Student: The target is a monooxygenase from Actinomycetota, possibly just one domain of it: MTATREVGVDLQESGEDVRRMVTAIEKDNPGMRVTHLPGLIKVNSPGKLVIKRETIEDELGREWETHEFQLSIVSYYGNISDYDDDEIVISWDH

The starting antibody Fv is: VH: QVQLVQSGAEVKKPGSSVKVSCKASGYDFTIHNISWVRQAPGQGLEYLGIIIPVFDVANYNEKFKGRVTITADKSTSTAYMELSSLRSEDTAVYYCARFSARRRYEDYNGAVWGQGTMVTVSS VL: DVVMTQSPLSLPVTLGQPASISCRSSQSLVRSYGNPKLYWFQQRPGQSPRRLIYEVSYRDSGVPDRFSGSGSGTDFTLKISRVEAEDVGVYYCMQRRELQYTFGQGTKLEIK

Computed backbone of the complex, before any changes:
């Protein structure tokens, strides 16, 4: 038995908006870990990370597009296994 | 206004490769995906794969993995599909398509299909 | 893979009468929120496909209101309330619940 391989993103710490995005992502990804570093927020999730437009919009209190997520990312770990105007999924699946 | 314009018809021999282009206009190419679909004569629609320009990654139908390569050139707003090791059963019309929809925003961009590119594989 | 199964595959219809096309998926097309990711396309003879319906029931711009979509989960229906001559063609359902998109086999609608 092996542990599930983690996936994740490193987000540029740019203020309150990114912290609210992390809150939204936490709501949608049980078991994920958040590590706060200078200028950076590291997010790791066992096996799968889902970024949902609706949850982020609720936390931000404004419109947000899934393509805007790219502007917040420093790096990601895993594959983009789904991507459209409603959500982004990072996992090791294809 | 939104258009996908494909390269012209091709006749190929078995064992060769074909590369079809799909030039996008009327929208921001870098934020919307382009899918590739083919249709053999008298047959239904078959998905080949997709390019995700935001992340510069492609995803392929497992049936074609190893023979298909899908790419994008952001500077020319053009997607490409290359199919290698051609066989007679690859004879088909090849389409590019954009399937984006944002129901929440009234500025709906709909699904758009290219005009199709006939690829004939014959000896 | 999500398998999409259409019925009937051939649909002869008298002009002015209703038509109904069924599409069933091997898995639910619902994500965690929003409508099921089920689309309907029309391909008239000699033309590229065009989208009629997105997300089960929403008509694309320019699609006549005699076309309607319904369904949930794994069972979906496209209806044409009164078939017109211009409706001849092949109709496909497609799922985009997963990035590995799949189409139904197609339903050929003809005027008898």
């Amino acid at each position: 038995m092996t542990a599930t391989r983690e996936v994740g993103v490193d987000l540029q710490e740019s203020g309150e908006d990114v912290r609210r995005m992390v809150t939204a992502i936490e709501k949608d990804n049980p078991g994920m870990r958040v590590t706060h570093l200078p200028g950076l927020i590291k997010v790791n999730s066992p096996g799968k990370l889902v970024i949902k437009r609706e949850t982020i919009e609720d936390e931000l209190g404004r419109e947000w597009e899934t393509h805007e997520f790219q502007l917040s990312i420093v790096s990601y770990y895993g594959n983009i296994s789904d991507y459209d105007d409603d959500e982004i999924v990072i996992s090791w699946d294809h | 206004q939104v258009q996908l314009v494909q390269s012209g018809a091709e006749v190929k021999k078995p064992g060769s490769s074909v590369k079809v282009s799909c030039k996008a206009s009327g929208y921001d190419f870098t934020i919307h995906n382009i899918s590739w679909v083919r249709q053999a004569p008298g047959q239904g629609l078959e998905y080949l794969g997709i390019i995700i320009p935001v992340f510069d990654v492609a995803n392929y139908n497992e049936k074609f993995k190893g023979r298909v390569t899908i790419t994008a050139d952001k500077s020319t707003s053009t997607a490409y599909m290359e199919l290698s090791s051609l066989r007679s059963e690859d004879t088909a019309v090849y389409y590019c398509a954009r399937f984006s929809a944002r129901r929440r925003y009234e500025d709906y961009n709909g699904a758009v299909w290219g005009q199709g590119t006939m690829v004939t594989v014959s000896s | 893979d999500v398998v999409m199964t259409q019925s009937p595959l051939s649909l002869p219809v008298t002009l002015g009468q209703p038509a109904s096309i069924s599409c069933r998926s091997s898995q639910s097309l619902v994500r965690s929120y929003g409508n099921p990711k089920l689309y309907w396309f029309q391909q008239r003879p000699g033309q590229s496909p065009r989208r009629l319906i997105y997300e089960v029931s929403y008509r694309d711009s320019g699609v006549p209101d005699r076309f309607s979509g319904s369904g949930s989960g794994t069972d979906f229906t496209l209806k044409i309330s009164r078939v017109e001559a211009e409706d001849v063609g092949v109709y496909y359902c497609m799922q985009r619940r997963e990035l590995q998109y799949t189409f139904g086999q197609g339903t050929k609608l003809e005027i008898k």

Where do they meet?

Tutor: Every structure and binding outcome here is a prediction from a modeled interface, not a measurement. HC and LC mark the antibody's heavy and light chains, each numbered sequentially; residues without a chain label are the target's. The second HC loop covers a largely hydrophobic patch of I73, Y76, I80 and Y83. Nearby, the acidic D82, D84, D85, D86 and E87 face basic LC residues.

Student: The first round is LC E98G, in the third LC loop, where the glutamate only grazes D82. What happens?

Tutor: The predicted effect is positive, making this the current lead. Glycine brushes S81 and D82, and salt bridges rearrange: LC R31 loses D82 and D84, while LC R96 gains D82 and LC K37 gains D84. Removing a negative charge beside this acidic stretch probably helps.

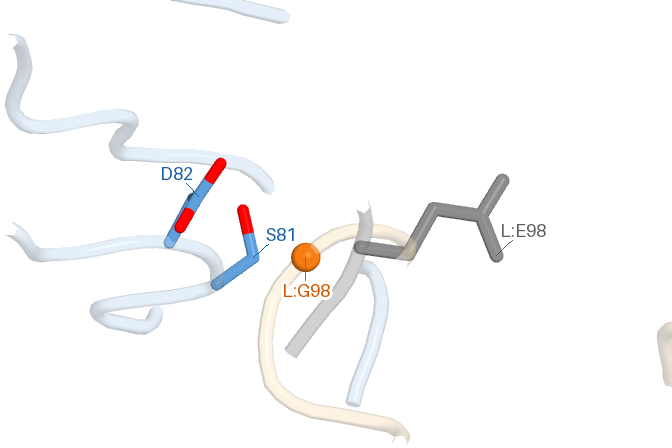
LC E98G is shown near S81 and D82, with the old side chain gray, the new one orange and target residues blue. These views use one predicted model apiece and draw its polar contacts as dashes; a bond that most other predictions lack is treated as absent in the text.

Student: What about LC G98N, replacing that glycine beside S81 and D82?

Tutor: The predicted effect is neutral, so glycine stays. The asparagine's backbone hydrogen-bonds to D82. Two uncharged residues fare alike, which suggests that losing the charge matters more than glycine's flexibility.

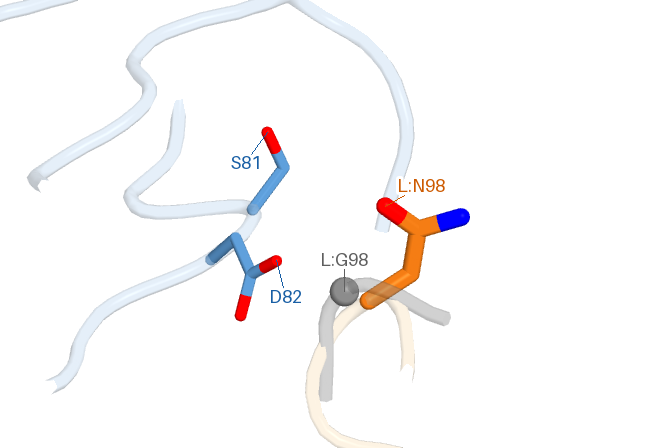
LC G98N is shown with S81 and D82.

Student: HC R102Y is in the third HC loop. The arginine touches D85, pairs with D86 and lies against the similarly charged R53.

Tutor: Expected binding is about the same, and the current lead stands. Tyrosine rests against D85, while HC R103 takes over the salt bridge to D86, which may compensate.

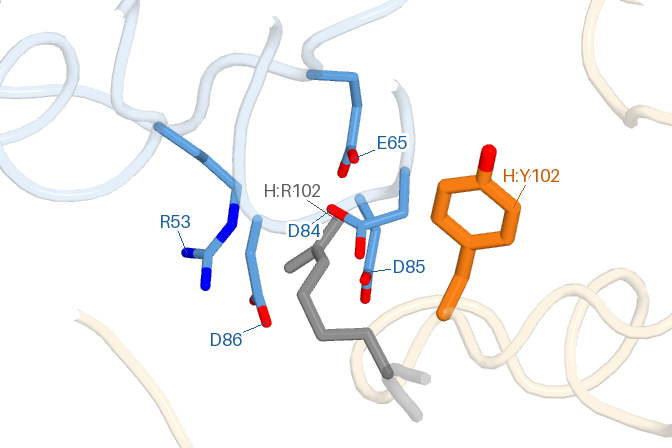
HC R102Y is shown among R53, E65, D84, D85 and D86.

Student: Next is HC I31D + HC A101N. The isoleucine, in the first loop, touches H67, and the alanine's backbone bonds to D85.

Tutor: This is expected to be a stronger binder and becomes the current lead. Aspartate keeps the H67 contact and adds a hydrogen bond to it. Asparagine retains the backbone bond and adds bonds to D84 and D86, while HC S100 bonds to D85. Better polar pairing is the likely reason, though neither mutation can be credited alone.

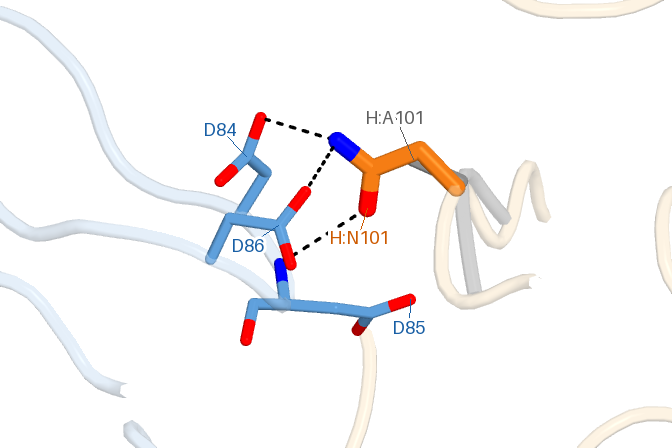
HC A101N is shown beside D84, D85 and D86.

Student: And HC I52M + LC R96N? The isoleucine leans on Y83, and the arginine forms salt bridges with D82 and D84.

Tutor: The predicted effect is negative, so both are dropped. Methionine reaches I80 as well as Y83, but asparagine makes no lasting contact. Losing the positive charge between those aspartates probably outweighs any extra packing.

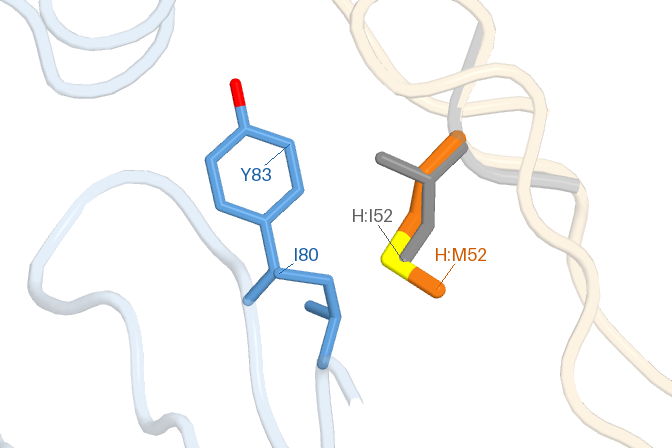
HC I52M is shown with I80 and Y83.

Student: In LC Y33D + LC L99W, the first-loop tyrosine touches K52 and hydrogen-bonds to E87, while the leucine lies against S81 and D82. How does that go?

Tutor: It is expected to be a weaker binder and is not kept. Tryptophan spreads across I80 through Y83 and bonds to the I80 backbone. Aspartate still touches K52 but brings a negative charge close to E87, and HC R104 loses its bridge to E57. Repulsion in place of a hydrogen bond is a plausible cause, though the tryptophan may contribute.

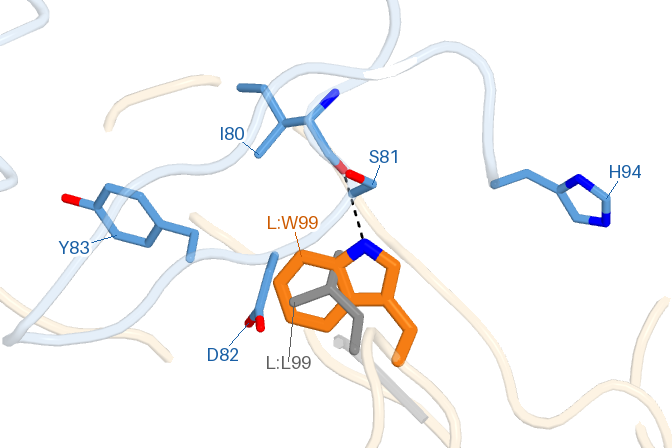
LC L99W is shown with I80, S81, D82, Y83 and H94.

Student: What of HC F55Y? That phenylalanine nestles among Q70, I73, I80 and Y83.

Tutor: Here the predicted effect is negative, and phenylalanine stays. Tyrosine touches the same residues, so the contacts don't explain it. A hydroxyl without a partner may be costly in this hydrophobic patch.

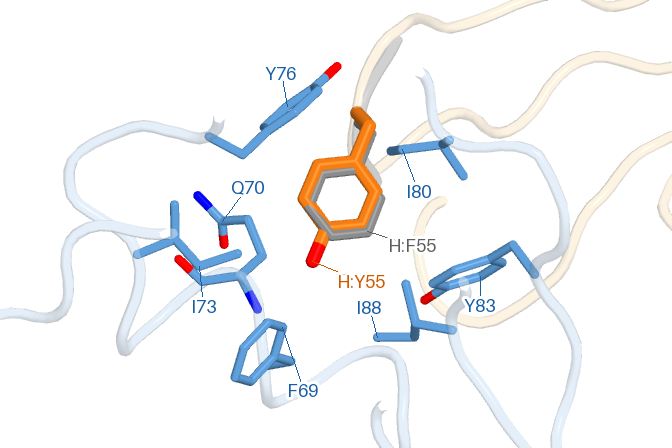
HC F55Y is shown with neighbors including Q70, I73, I80 and Y83.

Student: Then comes LC R96K + LC L99R. The arginine pairs with D82 and D84, and the leucine contacts S81 and D82.

Tutor: The predicted effect is strongly negative, so the current lead holds. Lysine preserves the salt bridges, but LC R99 turns to H94 and the antibody shifts on the target. HC R104 loses E57 and LC R31 loses E87. Replacing the leucine looks the likelier cause, although the pair doesn't isolate it.

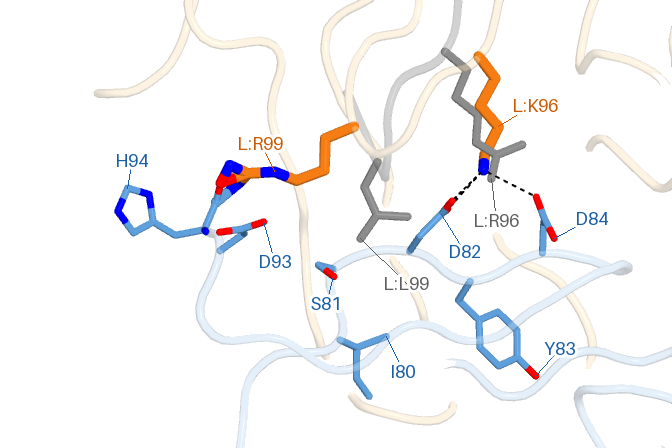
LC R96K + LC L99R is shown with neighbors including S81, D82, D84 and H94.

Student: How about HC N33P + HC V54I + LC R96K? The asparagine touches Y83 and bonds to its backbone, the valine meets Q70 and Y83, and the arginine bridges D82 and D84.

Tutor: This is expected to be a stronger binder, and all three enter the current lead. Proline gives up the hydrogen bond but stays against Y83; isoleucine and lysine keep their predecessors' partners. HC F55 gains Y76, HC V57 gains I80 and LC L99 gains Y83. That suggests a snugger hydrophobic fit, for which no single mutation can take credit.

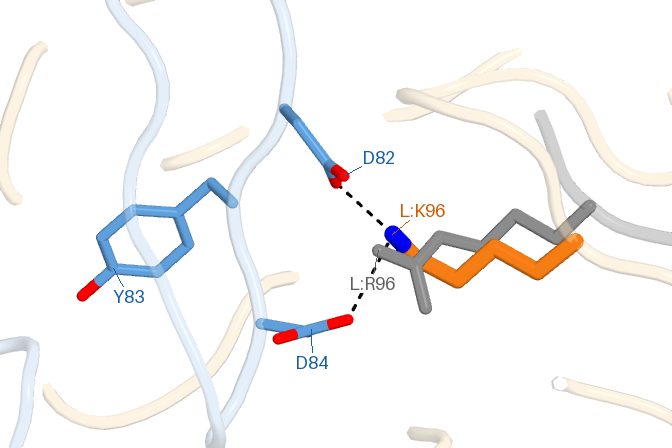
LC R96K is shown with D82, Y83 and D84.

Student: Next is HC F55Y + HC S100A + HC Y108V. The phenylalanine covers the hydrophobic patch, the serine bonds to D85, and HC Y108 has no consistent target contact.

Tutor: Predicted binding hardly moves, and none is adopted. HC Y55 keeps the ring contacts and now bonds to the Q70 backbone, alanine only skims D85, and valine finds no partner. The gained and lost hydrogen bonds may offset each other.

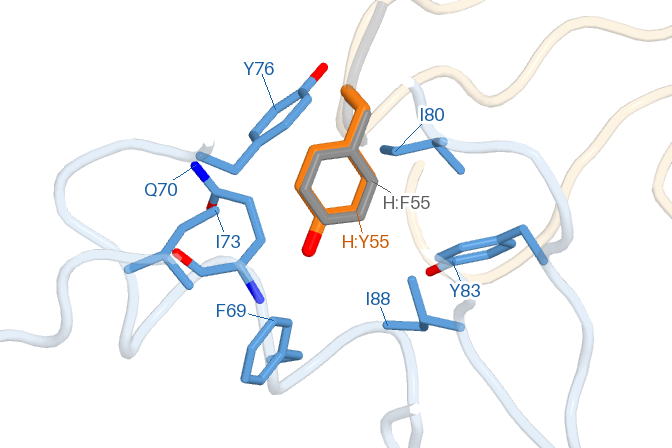
HC F55Y is shown amid F69, Q70, I73, Y76, I80, Y83 and I88.

Student: What about HC D31I + HC N101A + LC G98E, which restores starting residues? The aspartate bonds to H67, the asparagine's backbone bonds to D85, and the glycine brushes S81 and D82.

Tutor: That is expected to be a much weaker binder and is discarded. Isoleucine touches H67 without bonding to it, alanine scarcely reaches D85, and glutamate returns beside D82. HC S100 also loses its bond to D85, and LC Y33 its bond to E87. Poorer polar pairing and renewed repulsion probably combine.

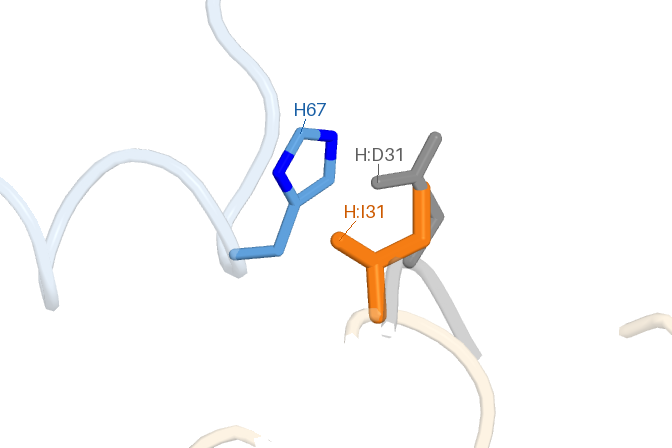
HC D31I is shown beside H67.

Student: LC S32E changes a first-loop serine with no stable target contact in the current lead. Does it matter?

Tutor: The predicted effect is neutral, and serine remains. Glutamate doesn't engage the target either, which probably explains why the added charge is tolerated.

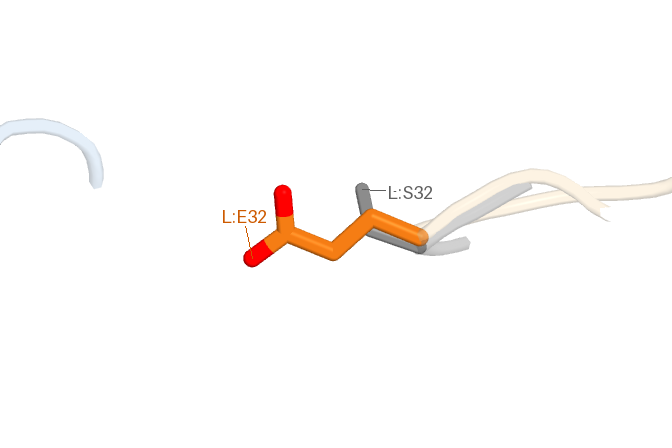
LC S32E is shown with no target residue close enough to draw.

Student: And HC F55Y + HC S100A, changing the ring on the hydrophobic patch and the serine bonded to D85?

Tutor: Expected binding stays level, so the current lead is unchanged. Again tyrosine bonds to the Q70 backbone and alanine loses the D85 bond. The resemblance to the round that includes HC Y108V suggests that mutation does little.

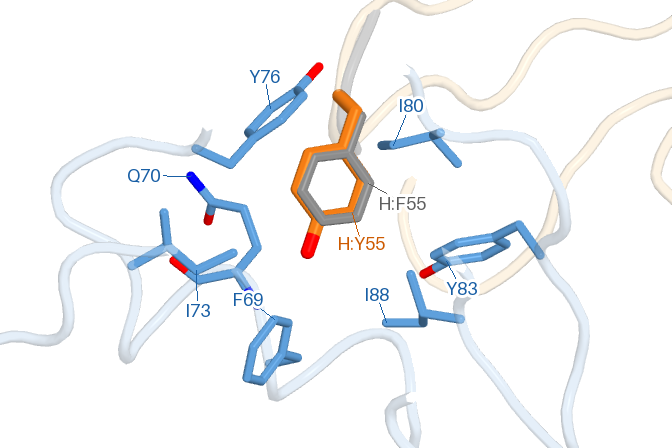
HC F55Y is shown near Q70, I73, Y76, I80 and Y83.

Student: HC V57M replaces the second-loop valine that rests on I80. What follows?

Tutor: A weaker binder is expected, so valine stays. Methionine still touches I80, and HC Y105 gains a bond to E63, but HC F55 loses Q70 and HC R104 loses its bridge to E65. The longer side chain may disturb how the loops sit.

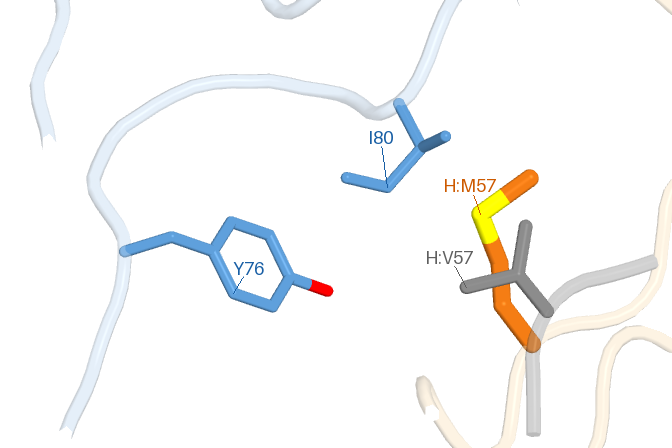
HC V57M is shown with Y76 and I80.

Student: What does HC R102G do? The arginine now bridges E57 and E65, touches R53 and D85, and bonds to D85 through its backbone.

Tutor: Its predicted effect is neutral, and it is not carried forward. Glycine retains the backbone bond. Nearby contacts reshuffle, with LC R31 replacing LC K37 at D84 and HC S100 losing D85. The arginine's salt bridges may be offset by repulsion from R53, leaving little net contribution from that side chain.

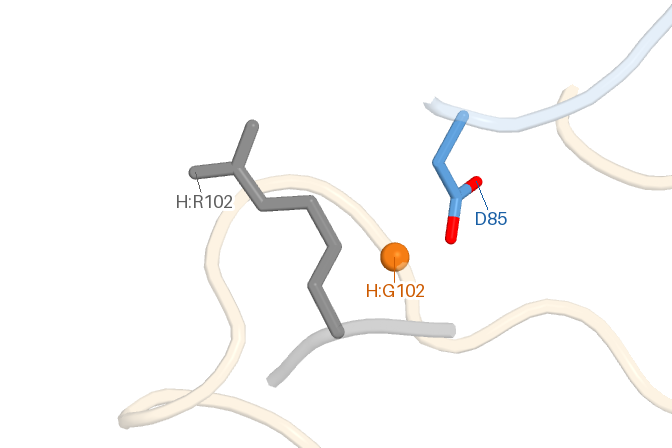
HC R102G is shown by D85, with the old binder laid onto the new pose.

Student: Consider LC K96H + LC L99E. The lysine pairs with D82 and D84, and the leucine lies along S81, D82 and Y83.

Tutor: The predicted effect is strongly negative, and both are rejected. Histidine touches D84 but forms no salt bridges. Glutamate bonds to the backbones of S81 and Y83, yet places its charge near D82. Removing a positive charge while adding a negative one probably suits this acidic strand poorly.

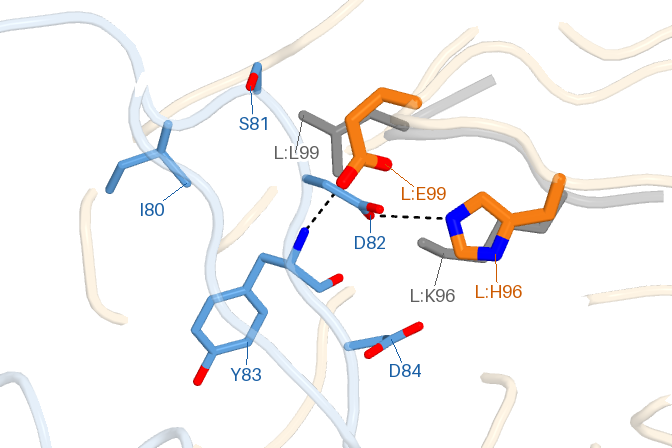
LC K96H + LC L99E is shown with I80, S81, D82, Y83 and D84.

Student: How does HC P33L + HC R102I fare? The proline sits against Y83, and the arginine contacts R53, E57, E65 and D85.

Tutor: A much weaker binder is expected, so neither stays. The antibody adopts a different pose, in which leucine has no steady partner and isoleucine meets H67 and Q70. Since HC position 102 tolerates tyrosine and glycine, losing the proline is the likelier problem, though isoleucine could also be responsible.

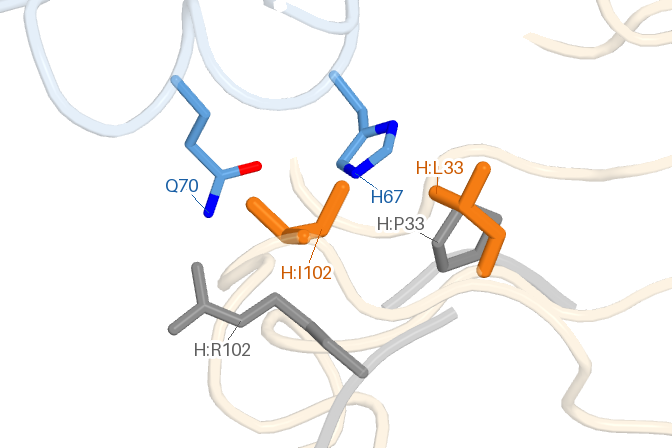
HC P33L + HC R102I is shown with H67 and Q70, the old binder laid onto the new pose.

Student: And HC F55Y + LC S32E + LC R97L? The phenylalanine covers the hydrophobic patch, while neither LC residue consistently touches the target.

Tutor: The predicted effect is neutral, leaving the current lead in place. Tyrosine bonds to the Q70 backbone, HC V57 loses I80, and both new LC residues stay unengaged. The hydroxyl seems tolerable when it finds a partner.

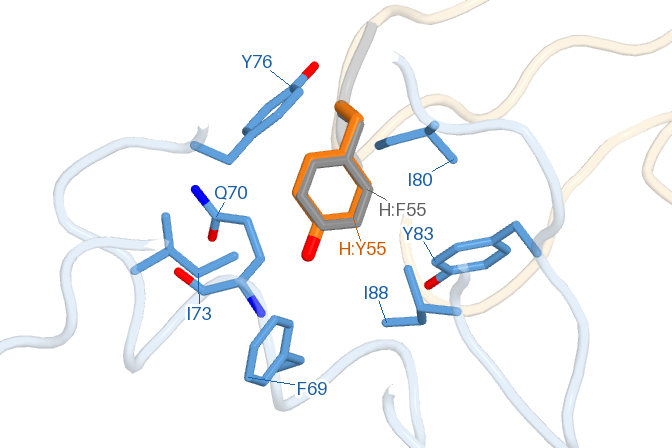
HC F55Y is shown with surrounding residues including Q70, Y76, I80 and Y83.

Student: Which design comes out best overall?

Tutor: The one carrying HC D31, HC P33, HC I54, HC N101, LC K96 and LC G98. It is expected to be a much stronger binder than the start, and its interface is modeled with confidence: VH: QVQLVQSGAEVKKPGSSVKVSCKASGYDFTDHPISWVRQAPGQGLEYLGIIIPIFDVANYNEKFKGRVTITADKSTSTAYMELSSLRSEDTAVYYCARFSNRRRYEDYNGAVWGQGTMVTVSS VL: DVVMTQSPLSLPVTLGQPASISCRSSQSLVRSYGNPKLYWFQQRPGQSPRRLIYEVSYRDSGVPDRFSGSGSGTDFTLKISRVEAEDVGVYYCMQKRGLQYTFGQGTKLEIK

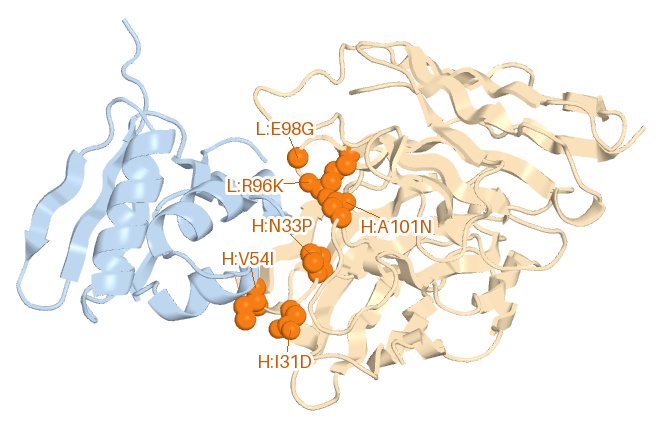
The whole final complex is shown with the target pale blue, the binder pale orange and side chains that differ from the start as orange spheres.

Student: So what does this target want from a binder?

Tutor: The predictions favor close hydrophobic packing around Y83 and I80, supplied by HC P33, HC I52, HC I54, HC F55, HC V57 and LC L99. For the acidic stretch, they favor lysine or arginine at LC 96, supported by LC R31 and LC K37, and an uncharged residue at LC 98. They also favor hydrogen-bond partners: HC D31 for H67, HC N101 near D85 and LC Y33 for E87. HC 102 and LC 32 appear more forgiving.

They argue against acidic residues beside D82 or E87, losing the charge at LC 96, and methionine at HC 57. Tyrosine at HC 55 offers no predicted gain. Every design that replaces LC L99 or HC P33 is expected to bind more weakly, although each also carries another mutation.